Editing a minibinder against a bacterial DUF1064 protein

The starting design is a 74-residue minibinder that lays its third strand alongside a strand of the target, a bacterial DUF1064 domain-containing protein, and rests its first helix against the target's helical surface. All structures and binding effects here are computed rather than measured, so they may be mistaken.

Target sequence: MNGKIYDSKFEAQVAADLEVEKKLGQIKDYDTQYRIEGWVYDENGNKAFPYRHKVDFRIHNLDGSFTLREAKGVETDDYNWRRKILENVWLPAHPDYTYEVVFQKRNKRSFKTSRQ

Starting design: ETGEERAKRAARELIESLTGEKGPDVTMRRGEMPDPDDPSRMLDSVLFEARDPKTGRLRWRLRLRNKPPRPPNQ

Computed backbone of the complex, before any changes:
Amino acid sequence: MNGKIYDSKFEAQVAADLEVEKKLGQIKDYDTQYRIEGWVYDENGNKAFPYRHKVDFRIHNLDGSFTLREAKGVETDDYNWRRKILENVWLPAHPDYTYEVVFQKRNKRSFKTSRQ
Amino acid sequence: ETGEERAKRAARELIESLTGEKGPDVTMRRGEMPDPDDPSRMLDSVLFEARDPKTGRLRWRLRLRNKPPRPPNQ
């Protein structure tokens, strides 16, 4: 099934909202396709477990902080796994970042710093 | 508890889950490293090292690096 058109419309709407926010001076700027990549390596330096996550948007806030934003219409198990690593490992290591997921039919989900 | 302490605890739990090893000592170091796809570019990174708490032997590394996007209007 071709989900590209539907996902592109929702992603385009989120980007359009960001353009308005930028024009109104509510944010400094935003990036697209912000990637977090890495590996777990064994003691010999061999790659054991990969991690790759592409975040749809990184917003540059006026105070110098950043917000990572995803525009999602459907959650998959693969996406949920990548999100858990972002929320629990990456975000606590990057305190100037927050993370938001925008769902097409549901309220925004905000996540600043996760405990545990 | 600081963000660093939370990140180290979460990294320990991830490594335990992936490897089955219990209770590694985890340290965290932030820095920069060359982009393996473009060595002229330096990427922000965080490195977690997991050591055997009894012997201090390095067992695992978790490295994550931030790969900034290309300019959006290209």

Binder residues R59, R61, R63, R65 and K67 make backbone hydrogen bonds with target E43, Y41, W39, E37 and R35, respectively. Between them, binder L64 packs against target Y51 and W90. On the first helix, binder A7, A10 and L14 cover target I85, N88, V89, P92 and A93. Each design below makes one edit to the current lead, which at first is the starting design.

1. With R to Y at position 65, would the binder hold the target more firmly? Prediction: Yes, more firmly. On the third strand, arginine pairs with the backbone of target E37 and packs against that residue. Tyrosine does the same, adds a hydrogen bond to E37 and covers target G38. Glycine has no side chain, so it may leave room for a flat ring. Elsewhere, binder I15 gains contact with target V40 while binder W60 loses its packing. This design becomes the current lead.

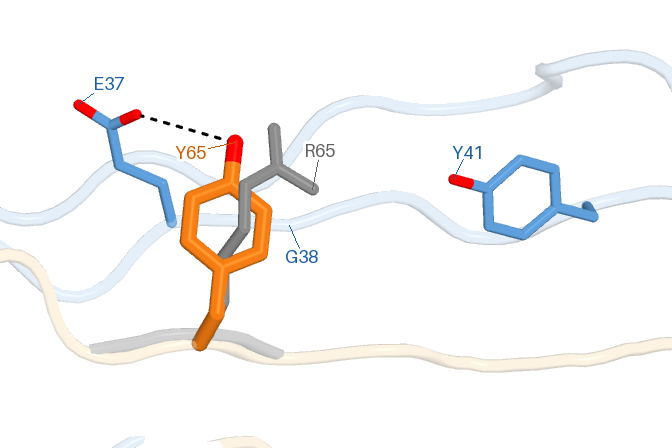
R to Y at position 65 beside target E37, G38 and Y41, with the old side chain gray, the new one orange and target residues blue. These views use one predicted model apiece and draw its polar contacts as dashes; the discussion ignores those that don't recur across predictions.

2. Does I to T at position 15 gain or lose affinity? Prediction: It loses a great deal. Isoleucine on the first helix packs against target V40, whereas the threonine design has no reliable modelled placement on the target. A smaller, polar side chain may weaken this hydrophobic patch or the binder's own core. The edit is dropped.

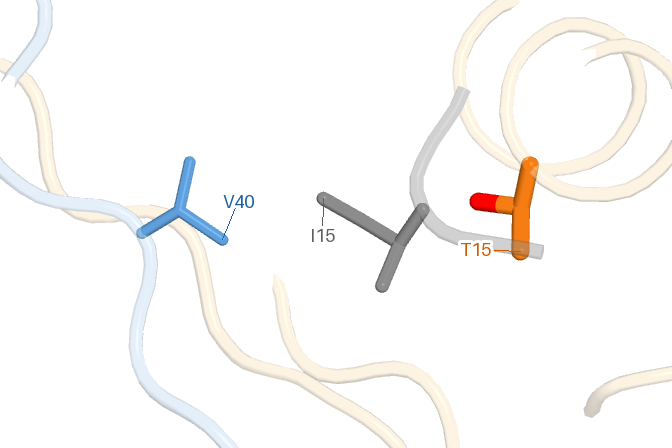
I to T at position 15, shown with target V40.

3. Does the design with R to H at position 63 hold on more tightly? Prediction: Seemingly not; its grip stays similar. Both residues bond to target W39 through the backbone of the third strand, which suggests that the side chain matters little here. The current lead keeps arginine.

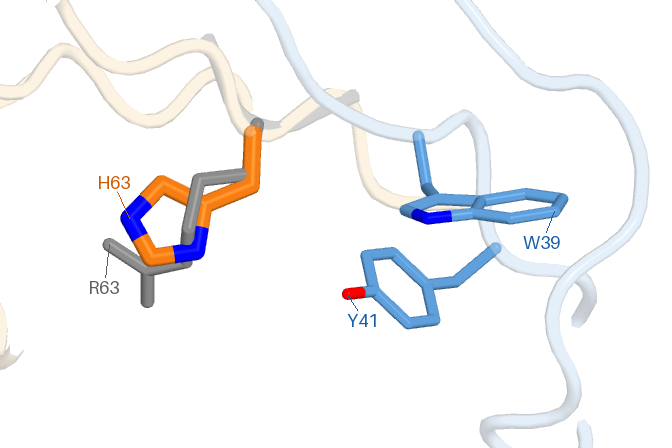
R to H at position 63, shown with target W39 and Y41.

4. Does L to Q at position 64 leave binding unchanged? Prediction: No, binding falls sharply. Leucine reaches from the third strand to target Y51 and W90, while glutamine only grazes these and their neighbours. Its polar amide is probably a poor match for a pocket lined with aromatic rings. Leucine stays.

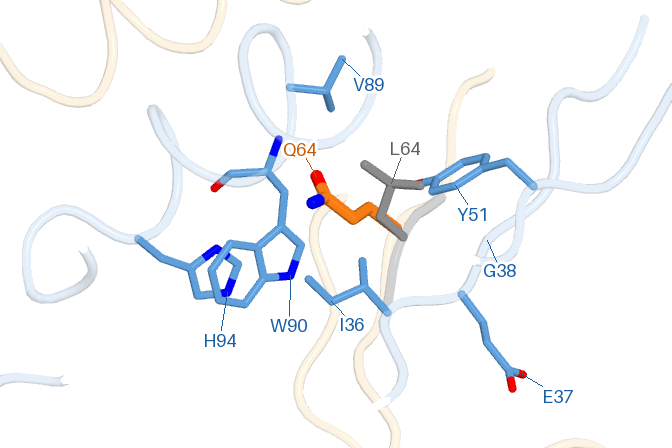
L to Q at position 64, among target residues including Y51, V89 and W90.

5. Would A to V at position 7 give a firmer hold? Prediction: No, a much weaker one. Alanine on the first helix fits against target P92 and A93, but valine keeps only P92. Binder R6 and L14 also lose contact with target P92 and W81, although binder A11 gains V89. The branched side chain may nudge the helix out of its seat. Alanine stays.

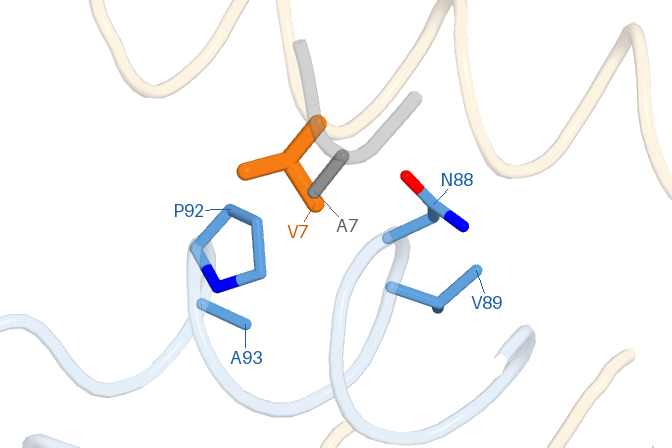
A to V at position 7, shown with target N88, V89, P92 and A93.

6. Is affinity gained or lost with M to Y at position 28? Prediction: Much is lost. Both residues pack against target A93 from the first strand, so the local contact does not explain the drop. Binder I15 and P68 lose their contacts with target V40 and Y34, perhaps because the rigid ring shifts the binder. The edit is set aside.

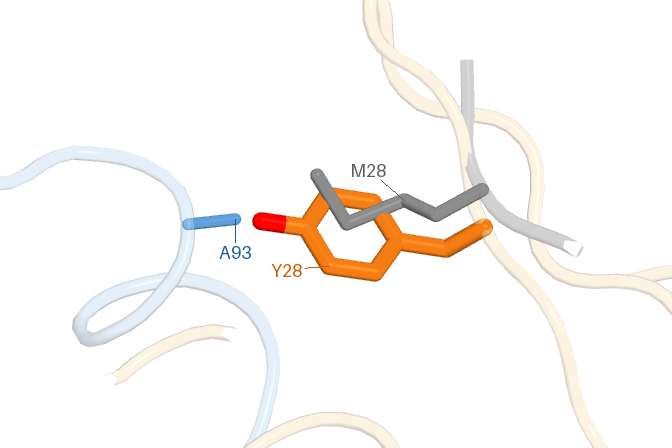
M to Y at position 28, shown with target A93.

7. Does F to W at position 48 tighten the grip? Prediction: Seemingly not; it loosens greatly. Either ring reaches target V89 from the second strand. With tryptophan, new packing appears at target A93 and V40, but binder R6 and I15 lose contacts and binder K67 loses its salt bridge to target E37. The larger ring may force the interface to rearrange. Phenylalanine stays.

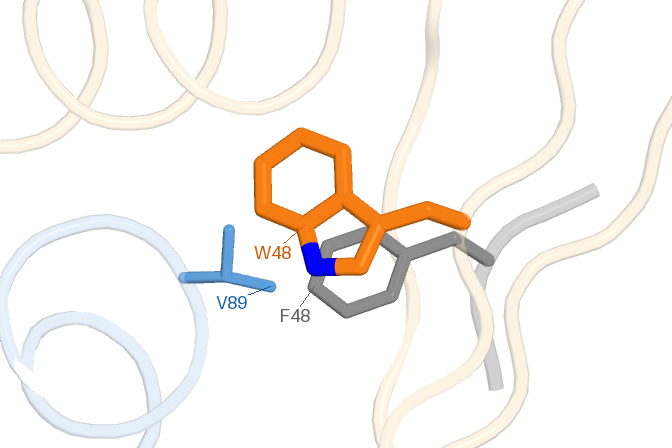
F to W at position 48, shown with target V89.

8. Is binding the same after L to K at position 64? Prediction: No, it drops steeply. Leucine sits against target Y51 and W90, and with lysine the complex has no dependable modelled arrangement. Burying a charge in this hydrophobic pocket is probably costly, in keeping with the glutamine result. The current lead is unchanged.

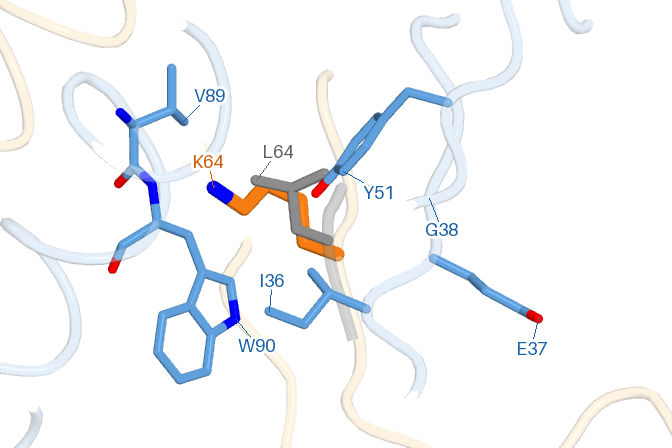
L to K at position 64, among target residues including Y51, V89 and W90.

9. With L to I at position 62, would the binder hold more firmly? Prediction: No, less firmly. Leucine on the third strand only brushes target W39, V40 and V89. Isoleucine packs against V40, but binder I15 loses its own contact there. The new branch may displace a neighbour without improving the overall fit. Leucine is retained.

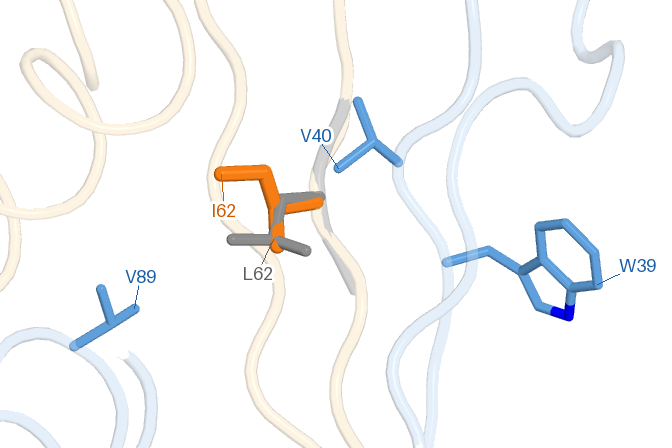
L to I at position 62, shown with target W39, V40 and V89.

10. Does A to G at position 11 raise or lower affinity? Prediction: It lowers it greatly. Alanine on the first helix lightly touches target V89, and glycine makes no lasting contact. Binder L14 and I15 also lose target W81 and V40. Glycine tends to destabilize helices, so the effect may extend well beyond the missing methyl group. The edit is dropped.

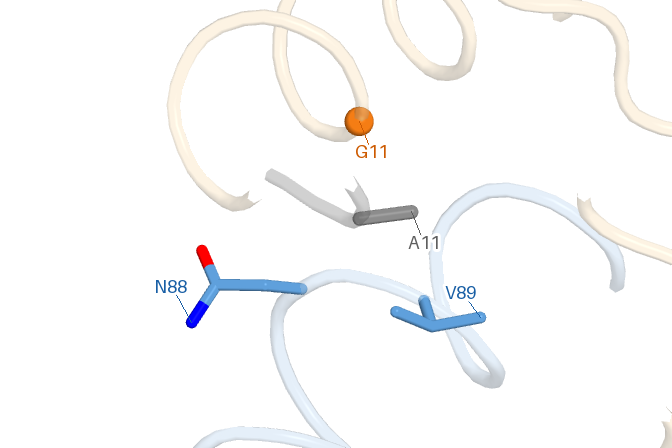
A to G at position 11, shown with target N88 and V89.

11. Does the design with L to I at position 64 hold on more tightly? Prediction: Seemingly not; its grip loosens. Isoleucine keeps target Y51 but packs against V89 in place of W90. A new salt bridge from binder E13 to target K84 does not rescue it. The predicted loss is milder than with glutamine or lysine, suggesting that a hydrophobic side chain suits the pocket but shape also counts. Leucine stays.

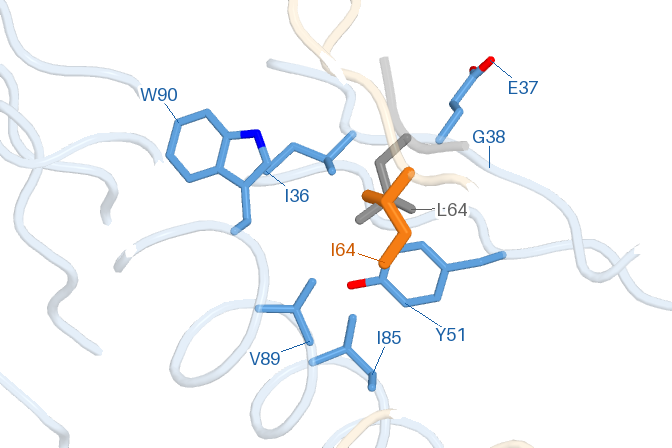
L to I at position 64, among target residues including Y51, I85, V89 and W90.

12. Does L to M at position 64 leave binding unchanged? Prediction: No, binding goes up. Methionine packs against target Y51 and W90, as leucine does, and binder N66 gains a hydrogen bond to target Y34. Nonpolar, flexible and unbranched, methionine may settle between the rings better than either leucine or isoleucine. This design becomes the current lead, carrying Y65 and M64.

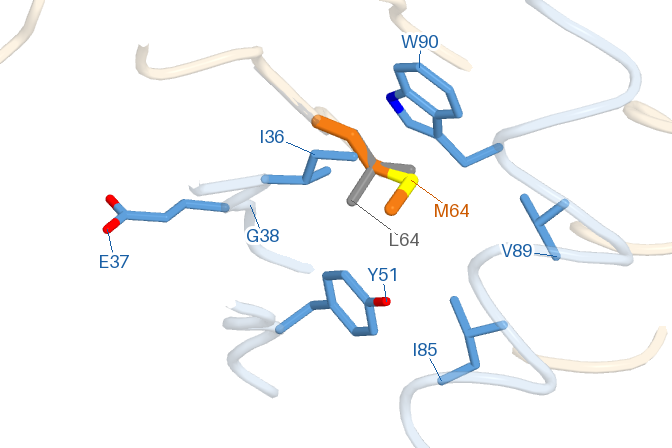
L to M at position 64, among target residues including Y51, I85, V89 and W90.

13. Would L to I at position 58 give a firmer hold? Prediction: No, about as firm as before. This loop position just ahead of the third strand makes only glancing contact with target E43 in either form, so the change in branching probably has little to act on. The current lead keeps leucine.

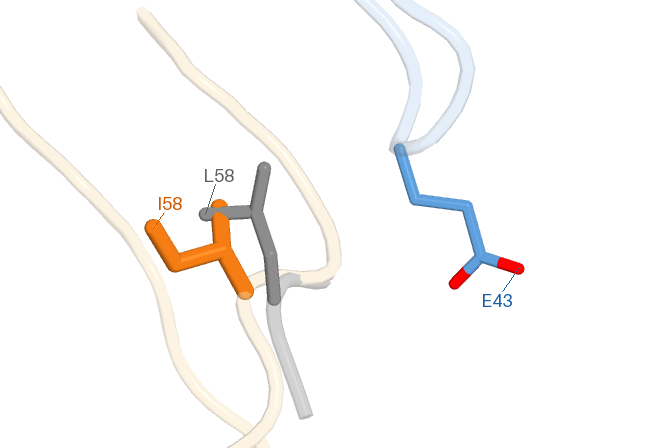
L to I at position 58, shown with target E43.

14. Does A to M at position 11 gain or lose affinity? Prediction: It loses heavily. Methionine turns alanine's light touch on target V89 into real packing, but binder A10, L14 and I15 lose their contacts with target V89, I85 and V40. The longer side chain probably props the helix away from the surface. Alanine stays.

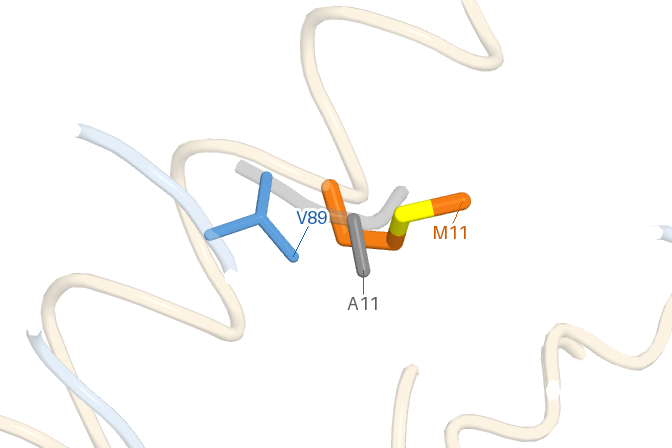
A to M at position 11, shown with target V89.

15. Does K to Y at position 67 tighten the grip? Prediction: Seemingly not; it stays much the same. At the end of the third strand, tyrosine keeps lysine's backbone bond and packing with target R35, but replaces the salt bridge to target E37 with packing. Binder Y65 loses a hydrogen bond to E37, while binder R70 gains a salt bridge to target D96. The gains and losses may cancel. Lysine is retained.

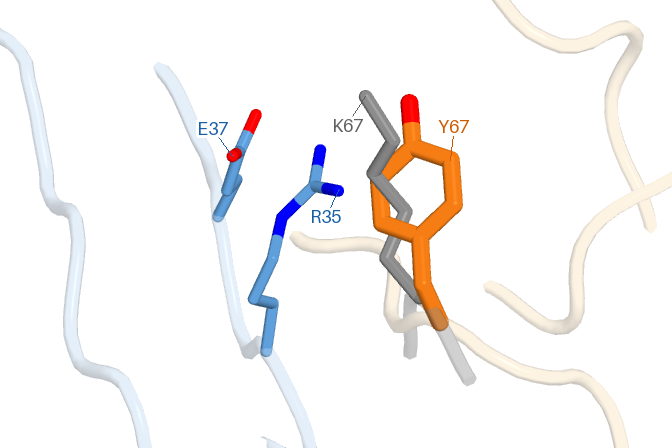
K to Y at position 67, shown with target R35 and E37.

16. Is binding the same after A to L at position 11? Prediction: No, it falls a long way. Leucine presses on target V89 where alanine only skims it, yet binder A10, I15 and L18 lose target V89, V40 and F49. Taken with glycine and methionine, this suggests a site that needs a small residue that also favors a helix. The edit is set aside.

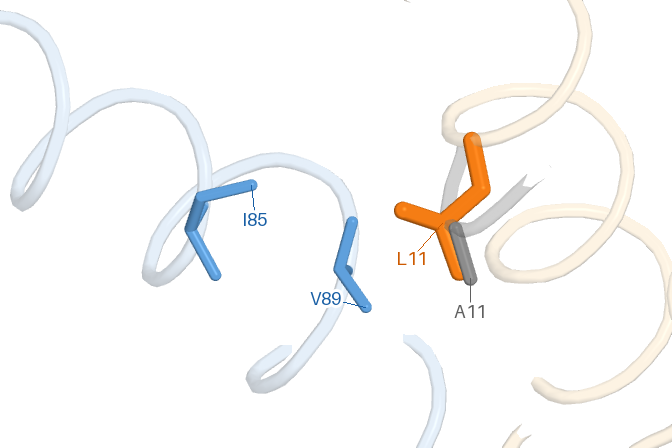
A to L at position 11, shown with target I85 and V89.

17. With R to Q at position 61, would the binder hold more firmly? Prediction: Yes, more firmly. Glutamine preserves arginine's backbone bond and packing with target Y41 on the third strand. Neighbouring binder W60 regains contact with target V40, Y41 and D42, while binder I15 loses V40. The shorter, neutral side chain may let the strand settle, but a similar exchange appears in designs predicted to bind worse, so the cause is uncertain. This design becomes the current lead, adding Q61 to Y65 and M64.

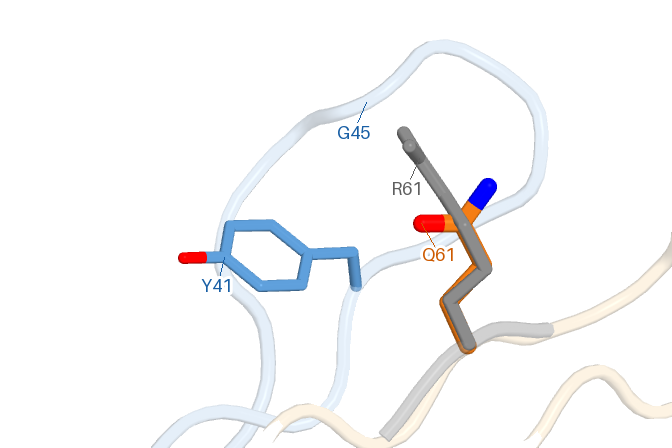
R to Q at position 61, shown with target Y41 and G45.

18. Is affinity gained or lost with R to L at position 59? Prediction: Much is lost. At the start of the third strand, arginine makes both a backbone bond and a salt bridge with target E43, and leucine keeps only the backbone bond. Binder L18 also loses target F49, and binder R30 loses H94 and D96. The charge pair probably anchors this end of the strand. Arginine stays.

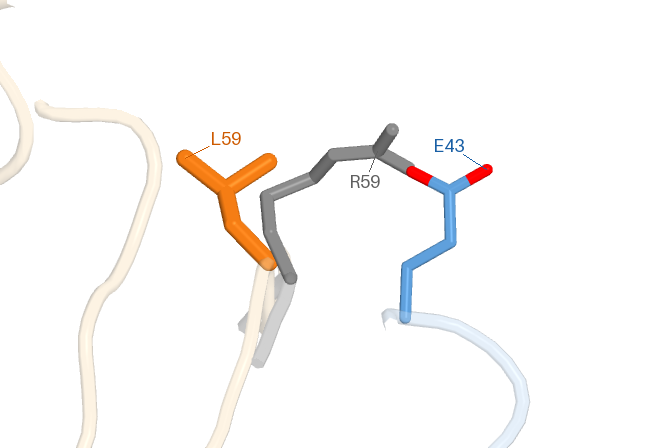
R to L at position 59, shown with target E43.

The best design overall is design 17, which combines R to Y at position 65, L to M at position 64 and R to Q at position 61. It is predicted to bind far better than the starting design, with a confidently modelled interface.

Final design: ETGEERAKRAARELIESLTGEKGPDVTMRRGEMPDPDDPSRMLDSVLFEARDPKTGRLRWQLRMYNKPPRPPNQ

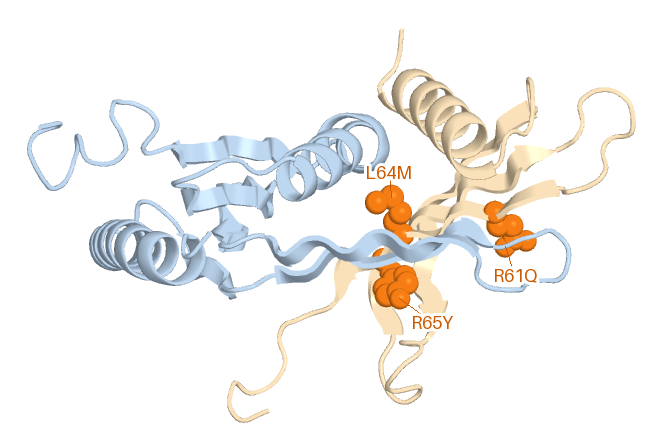
The whole final complex, with the target pale blue, the binder pale orange and the side chains that differ from the start as orange spheres.

What does this target want from a binder? The predictions favor a strand, binder positions 59 to 67, that pairs with the target backbone from R35 to E43. Along it they favor positively charged arginine at 59 facing target E43, glutamine at 61 against Y41, and tyrosine at 65 over E37 and G38. Position 64 does best with flexible, nonpolar methionine against target Y51 and W90; isoleucine fits less well than leucine, and polar or charged residues are to be avoided. Leucine is preferred to isoleucine at 62, while 58, 63 and 67 tolerate the substitutions tried.

Against the target's helical surface, from I85 to A93, the predictions favor a close fit: alanine at binder positions 7 and 11, methionine at 28 and phenylalanine at 48, with hydrophobic isoleucine kept at 15 near target V40. They disfavor extra bulk at 7, 11, 28 and 48, glycine at 11 and threonine at 15. A new contact at the edited position is no guarantee of better predicted binding when neighbouring residues lose theirs.